# Editing a nanobody against an Omp19 domain-containing protein

The target is the alkaline proteinase inhibitor/outer membrane lipoprotein Omp19 domain-containing protein from Hyphomicrobiales.

Target sequence: MARRASGLLVALSIVLASCGGGTSLTSDQPDPPDRPSPTDVIDGRWILAAPNAPSCGLNFTAPSTSAGNATPDGGCPERFYLSRRWRLADGTLTIVDADETPLGTFRVNGDRFEGKSSAGTPLTLSR

Starting nanobody, numbered sequentially along the chain: QVQLQESGGGLVQPGGSLRLSCAASGTGSNLDSMGWYRQAPGKERELVASILGIRIRLYAESVEGRFTISRDNVKNTLYLQMNSLKPEDTAMYYCRDYDTGSWGQGTQVTVSS

The predicted pose of the binder on its target:
């Protein structure tokens, strides 16, 4: 008398999401291959925001250089209604007026620029 | 601090392609805000391309449409893909980390027939 017992059991525990090095999930987006996306260029409308003041728009042009025009629309805080150009050097974005006088400086943080006006007011540029 | 090492330069004919690499190591390195610069003999060092934050990429007008900056966060490496190379692209190429201000040692690119 022979009895075969086919005990087949697959306890398939799924994976627990214990990620050993979660460094790449939030900032790890591969650059697109040769196709620009809307977020791959600096040109377009940015929102300039200051504490306790209405935000305004700055319209950037980016003729593929490290400089371009920055044109305000709406009521900008402080002297940013005088904005005329932007410049980018060594990771620092500077907004200047028609006389090349700096109005504010910014550094990138993620998808936005964070910085200060020439008067020391903290500012953001976002879109 | 951060250490940057460029590679991938060489001699290439006009119309050719090269891919430069900039490997980052050490503490404080962040591929978030970096750029490629070049210096031809007798000229000032000039910006070629920047990558800023997750998505912003900027190019000098002379290289727009021919060069592509990118990064690989797993390898901690910045790249410059250079296509349709011209004799005017001949220079020493440097990468720079904007957070620390560090420079690499450079890699030579020579475009000649």
């Amino acid at each position: 008398m022979a009895r075969r017992a086919s005990g087949l059991l697959v306890a398939l525990s799924i994976v627990l999401a214990s990620c050993g090095g979660g460094t790449s999930l939030t900032s790890d987006q591969p650059d697109p291959p040769d196709r620009p996306s809307p977020t791959d260029v600096i040109d377009g409308r940015w929102i300039l925001a200051a504490p306790n003041a209405p935000s305004c728009g700055l319209n950037f042009t980016a003729p593929s250089t490290s400089a371009g025009n920055a044109t305000p629309d709406g009521g900008c805080p402080e002297r940013f209604y005088l904005s005329r150009r932007w410049r980018l050097a060594d990771g620092t974005l500077t907004i200047v007026d028609a006389d090349e006088t700096p109005l504010g400086t910014f550094r990138v943080n993620g998808d936005r620029f964070e910085g200060k006006s020439s008067a020391g007011t903290p500012l953001t540029l976002s879109r | 601090q951060v250490q940057l090492q460029e590679s991938g330069g060489g001699l290439v004919q006009p119309g050719g392609s090269l891919r430069l690499s900039c490997a980052a190591s050490g503490t404080g390195s962040n591929l978030d805000s970096m750029g490629w610069y070049r210096q031809a003999p007798g000229k000032e060092r000039e910006l070629v391309a920047s990558i800023l934050g997750i998505r912003i990429r900027l190019y000098a007008e002379s290289v727009e449409g021919r060069f592509t900056i990118s990064r690989d966060n797993v390898k901690n490496t910045l790249y410059l893909q250079m296509n349709s190379l011209k004799p005017e692209d001949t220079a020493m190429y440097y990468c720079r980390d904007y957070d620390t201000g560090s420079w690499g040692q450079g890699t030579q690119v020579t475009v000649s027939s």

However plausible they seem, the structures and binding effects described here are computed predictions, not measurements.

## CDR2 and CDR3

Round 1 makes R55D in CDR2, and predicted affinity decreases. The edit reverses a charge, but neither version can be placed reliably on the target, so contacts cannot explain the difference. The starting design remains the incumbent, the best design so far.

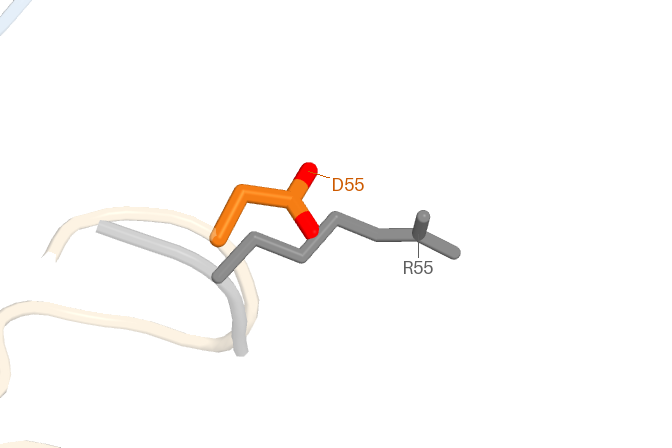
R55D, with no target residue near enough to draw; close-ups show the old side chain in gray, the new one in orange and target residues in blue. In every panel, a dashed line is a polar contact in that particular model; the text follows the consensus of the predictions, so the two can differ.

Round 2 makes G101K in CDR3, and the modelled interface improves. The nanobody now settles into a defined position, although Lys101 has no consistent partner on the target to account for the gain. G101K is carried forward.

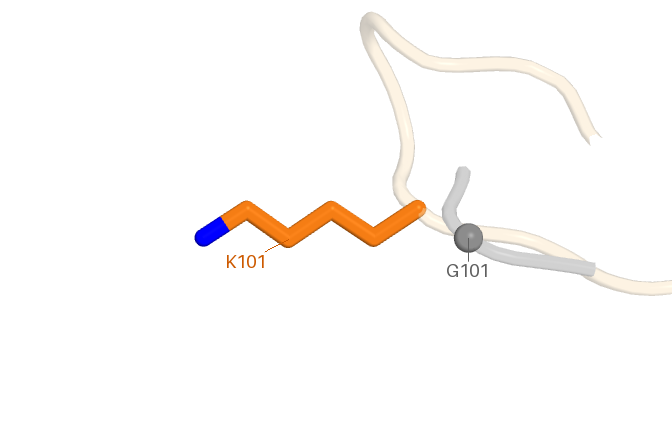
G101K, with no target residue close enough to appear.

Round 3 combines G53Y/L58F in CDR2, and the modelled interaction gets much weaker. In the incumbent, Gly53 grazes target Val108 and Gly110, while Leu58 rests against target Thr65 and Leu88. With both aromatic rings present, the nanobody has no reliable placement. Crowding is a plausible cause, but this round cannot say at which position.

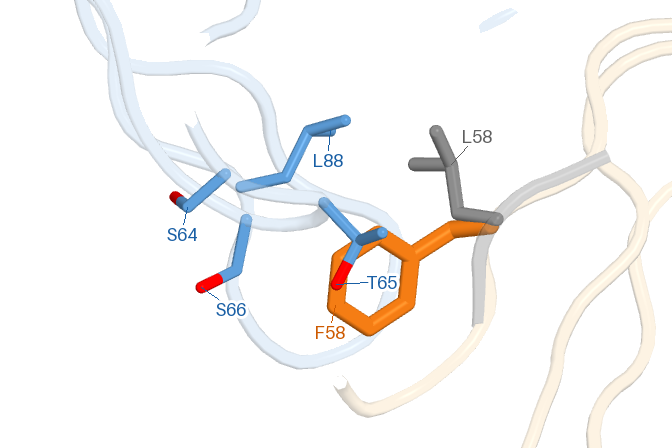
L58F beside target Ser64, Thr65, Ser66 and Leu88.

## Across the three loops

Round 4 tries S33P/Y98F, in CDR1 and CDR3, and predicted affinity is essentially unchanged. Ser33 only brushes target Arg107 and Val108, whereas Pro33 sits against Val108. Phe98 keeps the tyrosine's packing with target Asp90 and Gly91 but loses its backbone hydrogen bond to target Arg107.

The nanobody also shifts: its Leu47 meets target Thr65, while its Arg55 and Leu58 leave target Asp40 and Leu88, respectively. These gains and losses may cancel, and neither edit is kept.

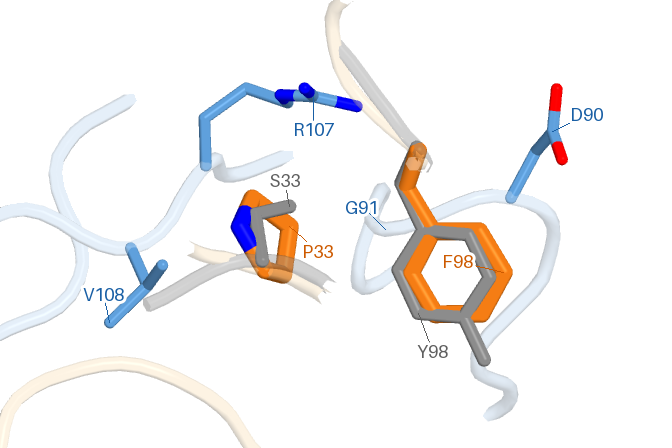
S33P/Y98F with target Asp90, Gly91, Arg107 and Val108.

Round 5 introduces L52M in CDR2, which is predicted to destabilize the complex greatly. Leu52 lies against Leu88 on a target strand, and the methionine variant finds no dependable binding position. Both side chains are hydrophobic, so leucine's branched shape may suit this spot better than a longer, more flexible chain.

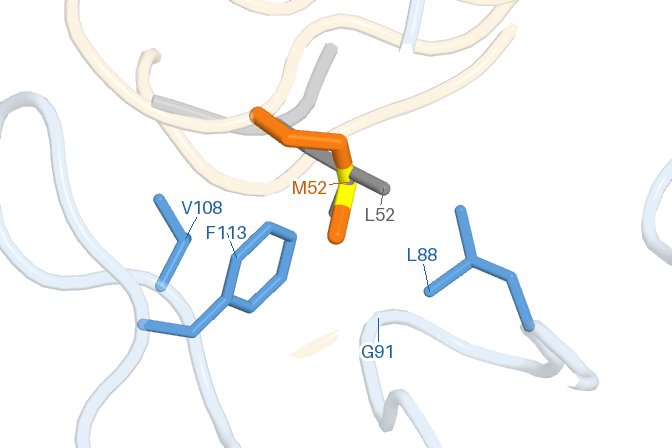
L52M among target Leu88, Gly91, Val108 and Phe113.

Round 6 tests Y98R, and predicted affinity is far lower. Tyr98 lies across target Asp90 and Gly91, with a backbone hydrogen bond to target Arg107, but the variant cannot be positioned with confidence. Arginine might seem a natural partner for the aspartate, yet it could also be repelled by the target's own arginine.

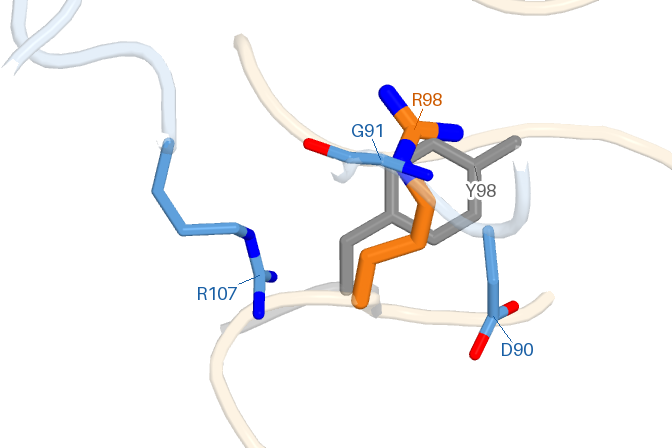
Y98R near target Asp90, Gly91 and Arg107.

Round 7 pairs S33A/I54H, in CDR1 and CDR2, and predicted affinity increases. Ala33 keeps only a faint contact with target Val108. His54 retains the isoleucine's packing and backbone-to-backbone hydrogen bond with target Gly110, and also reaches target Asp111. The nanobody shifts, losing the packing of its Arg55 with target Asp40 and of its Leu58 with target Leu88.

A polar ring plausibly suits an acidic neighbor better than isoleucine does, although this round alone cannot divide the credit. Both edits join G101K in the incumbent.

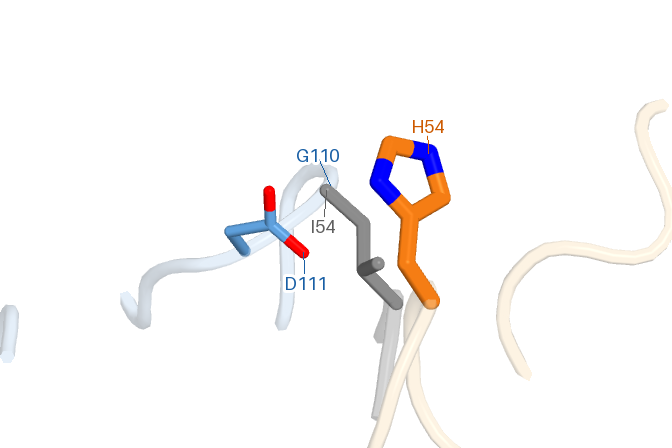
I54H next to target Gly110 and Asp111.

Round 8 makes Y98G, and the modelled interface improves greatly. Where Tyr98 pressed against target Asp90 and Gly91, Gly98 only skims target Asp90 and Arg107. Binder Leu52 also loses contact with target Val108, so added packing cannot explain the gain. Removing the ring may relieve crowding or let CDR3 bend so that nearby charges pair more easily. Y98G is carried forward.

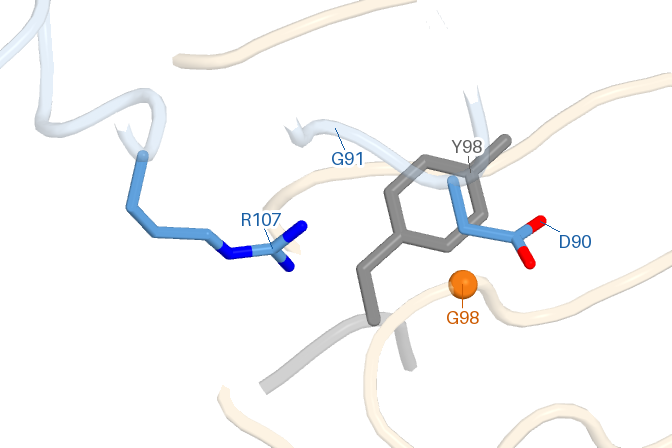
Y98G alongside target Asp90, Gly91 and Arg107.

Round 9 applies L58Y/G98K, and predicted affinity decreases sharply. The incumbent's Leu58 nestles against target Ile42 and Thr65, and its Gly98 lightly contacts target Asp90 and Arg107. The variant has no well-defined placement. Lys98 recalls the long, positive side chain of round 6, but the bulkier Tyr58 could equally be responsible.

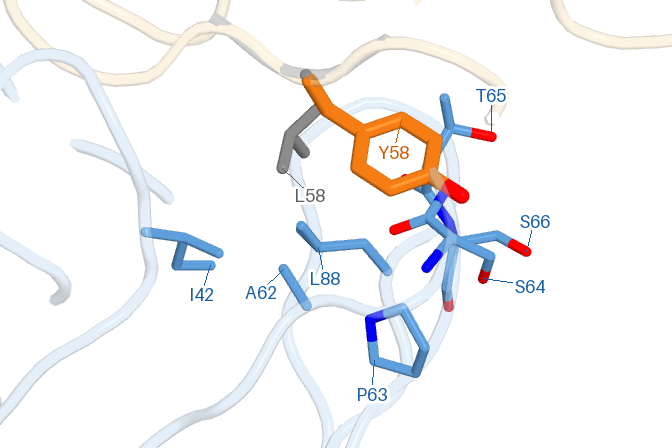
L58Y with nearby target residues, including Ile42, Thr65 and Leu88.

## The middle of CDR2

Round 10 tries H54I, and the modelled interaction gets weaker. In the current incumbent, His54 both touches target Asp111 and hydrogen-bonds to it. Isoleucine loses these contacts while keeping the packing and backbone bond with target Gly110. This reversal isolates one edit from round 7 and suggests that histidine contributes through its contact with the aspartate.

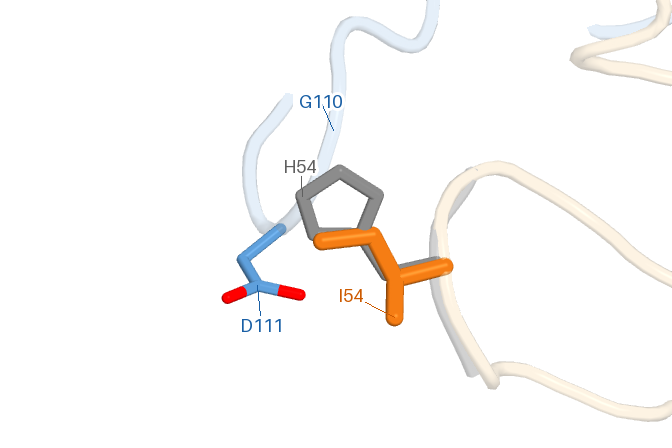
H54I beside target Gly110 and Asp111.

Round 11 makes H54G, and the modelled interface deteriorates severely. Gly54 holds no lasting contact with the target, losing even the backbone bond to target Gly110 that histidine and isoleucine both make. A side chain here may help hold the backbone in place, whereas glycine leaves the loop too free.

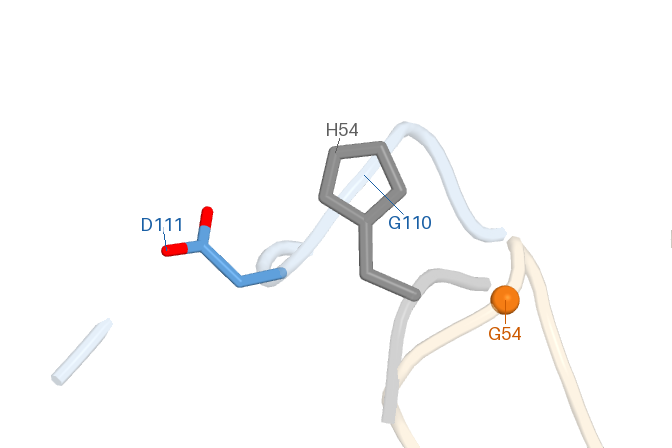
H54G with target Gly110 and Asp111.

Round 12 tests G53Y alone, and predicted affinity is much lower. Gly53 sits just within reach of target Val108 and Gly110, and with tyrosine no convincing complex emerges. There is probably too little room for a ring. This edit could account for round 3, leaving the effect of L58F unknown.

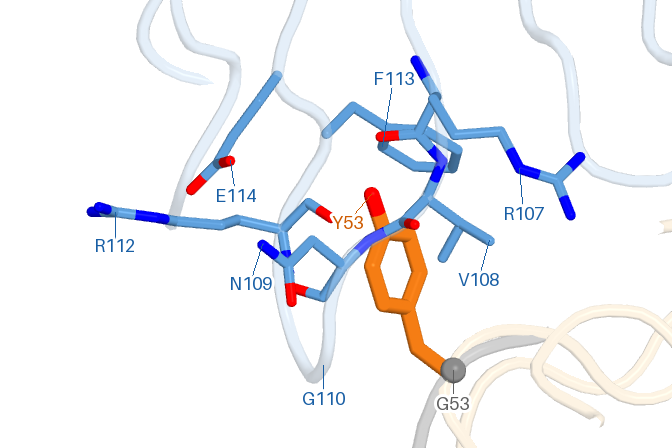
G53Y against the target stretch that includes Val108, Gly110 and Phe113.

Round 13 introduces R55G, which is predicted to destabilize the complex substantially. Arg55 hydrogen-bonds to Thr39 in a target helix, and without this side chain the nanobody's position becomes uncertain. Both the missing bond and a more flexible CDR2 may contribute.

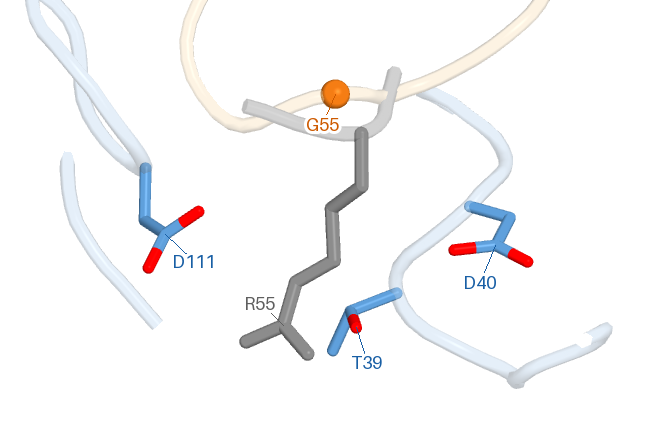
R55G near target Thr39, Asp40 and Asp111.

Round 14 makes L52E, and the modelled interaction gets far weaker. The incumbent's Leu52 meets target Leu88, while the variant lacks a reliable binding position. Burying a carboxylate beside a hydrophobic residue is likely costly. Together with L52M, this suggests that the site is sensitive to both polarity and shape.

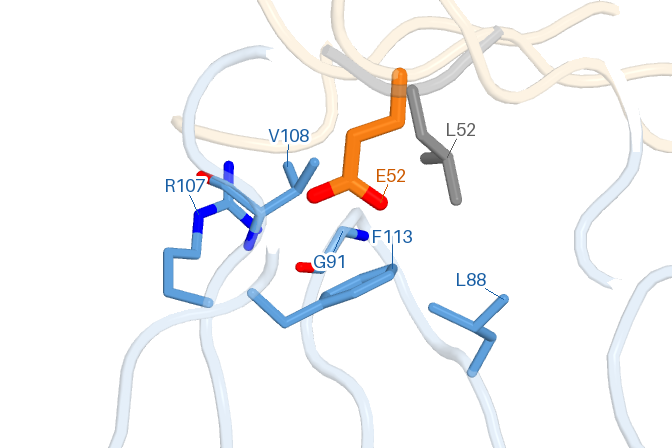
L52E among target Leu88, Gly91, Arg107, Val108 and Phe113.

## Around the target's charged residues

Round 15 combines R57W/D99Y, in CDR2 and CDR3, and predicted affinity decreases steeply. Arg57 shares a backbone-to-backbone hydrogen bond with target Asp40, whereas Trp57 leans on target Pro36. Asp99 forms a salt bridge with target Arg107, whereas Tyr99 lies against target Gly91 and Arg107 and hydrogen-bonds to the backbone of target Val108.

As the nanobody moves, its Arg96 gains packing with target Asp90 and its Arg55 loses the bond to target Thr39. The new contacts apparently cannot replace the lost polar ones, though neither edit can be blamed separately.

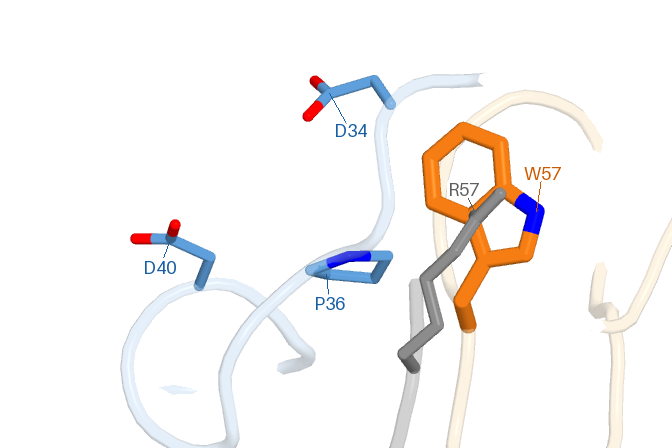
R57W beside target Asp34, Pro36 and Asp40.

Round 16 tries G53L, and the modelled interface deteriorates greatly. In place of glycine's faint contacts, Leu53 presses against target Val108, Asp111 and Arg112. The nanobody shifts, bringing its Arg55 against target Thr39 and its Ile56 against target Val41. Meanwhile, binder His54 loses its packing and backbone bond with target Gly110 and its hydrogen bond to target Asp111. Bulk at position 53 seems to displace a valuable neighbor, which would also fit G53Y.

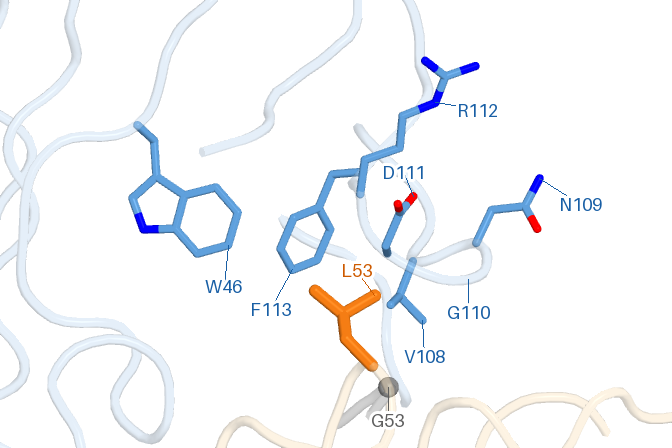
G53L with target Trp46 and the segment from Val108 to Phe113.

Round 17 tests R55Y, and predicted affinity is lower. The arginine's hydrogen bond to target Thr39 gives way to glancing contacts with target Thr39 and Asp40. The loss is smaller than with glycine, so a large side chain may preserve some loop shape even without the bond.

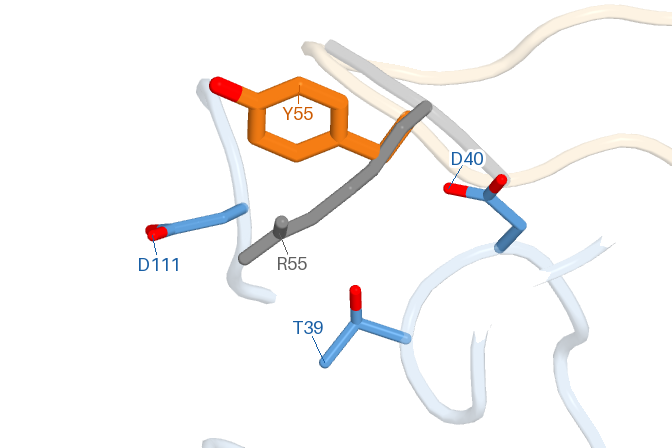
R55Y next to target Thr39, Asp40 and Asp111.

Round 18 makes D99I, and the modelled interaction gets weaker. Asp99 pairs its negative charge with target Arg107, which the uncharged Ile99 scarcely reaches. This single edit supports the inference from round 15 that the salt bridge contributes.

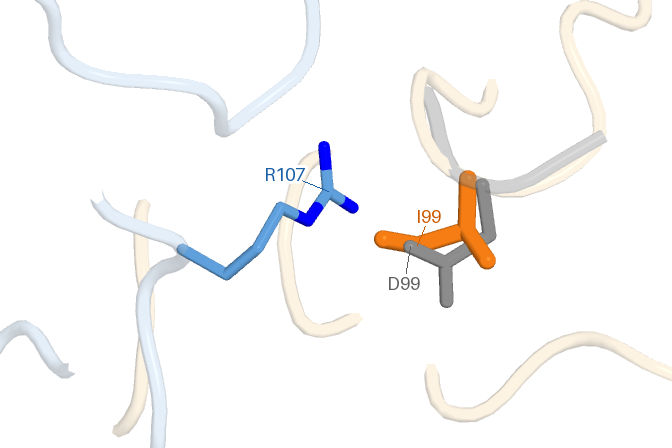
D99I facing target Arg107.

## The whole interface

The best design overall is the incumbent from round 8, carrying S33A/I54H/Y98G/G101K. Its predicted affinity is far higher than that of the starting nanobody, and its interface is modelled with confidence.

Final sequence: QVQLQESGGGLVQPGGSLRLSCAASGTGSNLDAMGWYRQAPGKERELVASILGHRIRLYAESVEGRFTISRDNVKNTLYLQMNSLKPEDTAMYYCRDGDTKSWGQGTQVTVSS

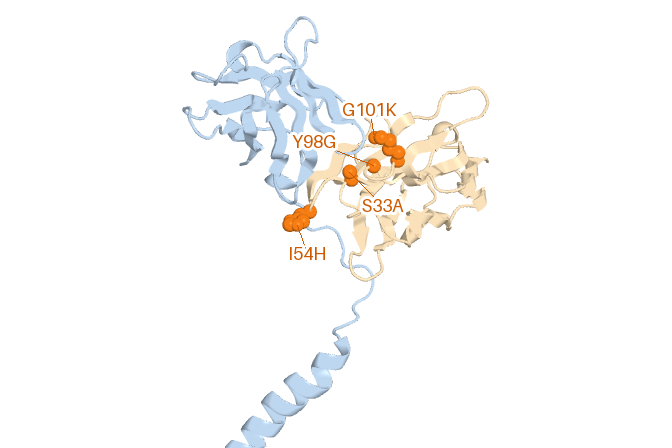
The final complex, with the target in pale blue, the binder in pale orange and the S33A/I54H/Y98G/G101K edits as orange spheres.

The predictions favor a binder that grips this target largely through CDR2. For hydrophobic contact, Leu52 meets target Leu88, Ile56 meets target Ile42, Trp46 and Phe113, and Leu58 meets target Ile42 and Thr65, with framework Leu47 also against that threonine. For hydrogen bonds, they favor histidine at 54, facing target Gly110 and Asp111, and arginine at 55, reaching target Thr39. The backbone of binder Arg57 pairs with that of target Asp40.

In CDR3, the favored arrangement is complementary charges around a glycine at 98. Binder Asp99 forms a salt bridge with target Arg107, while binder Arg96 and Lys101 both pair with target Asp90, a contact the lysine lacks when first introduced. The contribution of binder Ala33 is never isolated.

The predictions argue against bulk at binder position 53, methionine or glutamate at 52, glycine at 54 or 55, arginine at 98 and loss of the negative charge at 99. They also disfavor extra packing that comes at the cost of existing hydrogen bonds and salt bridges.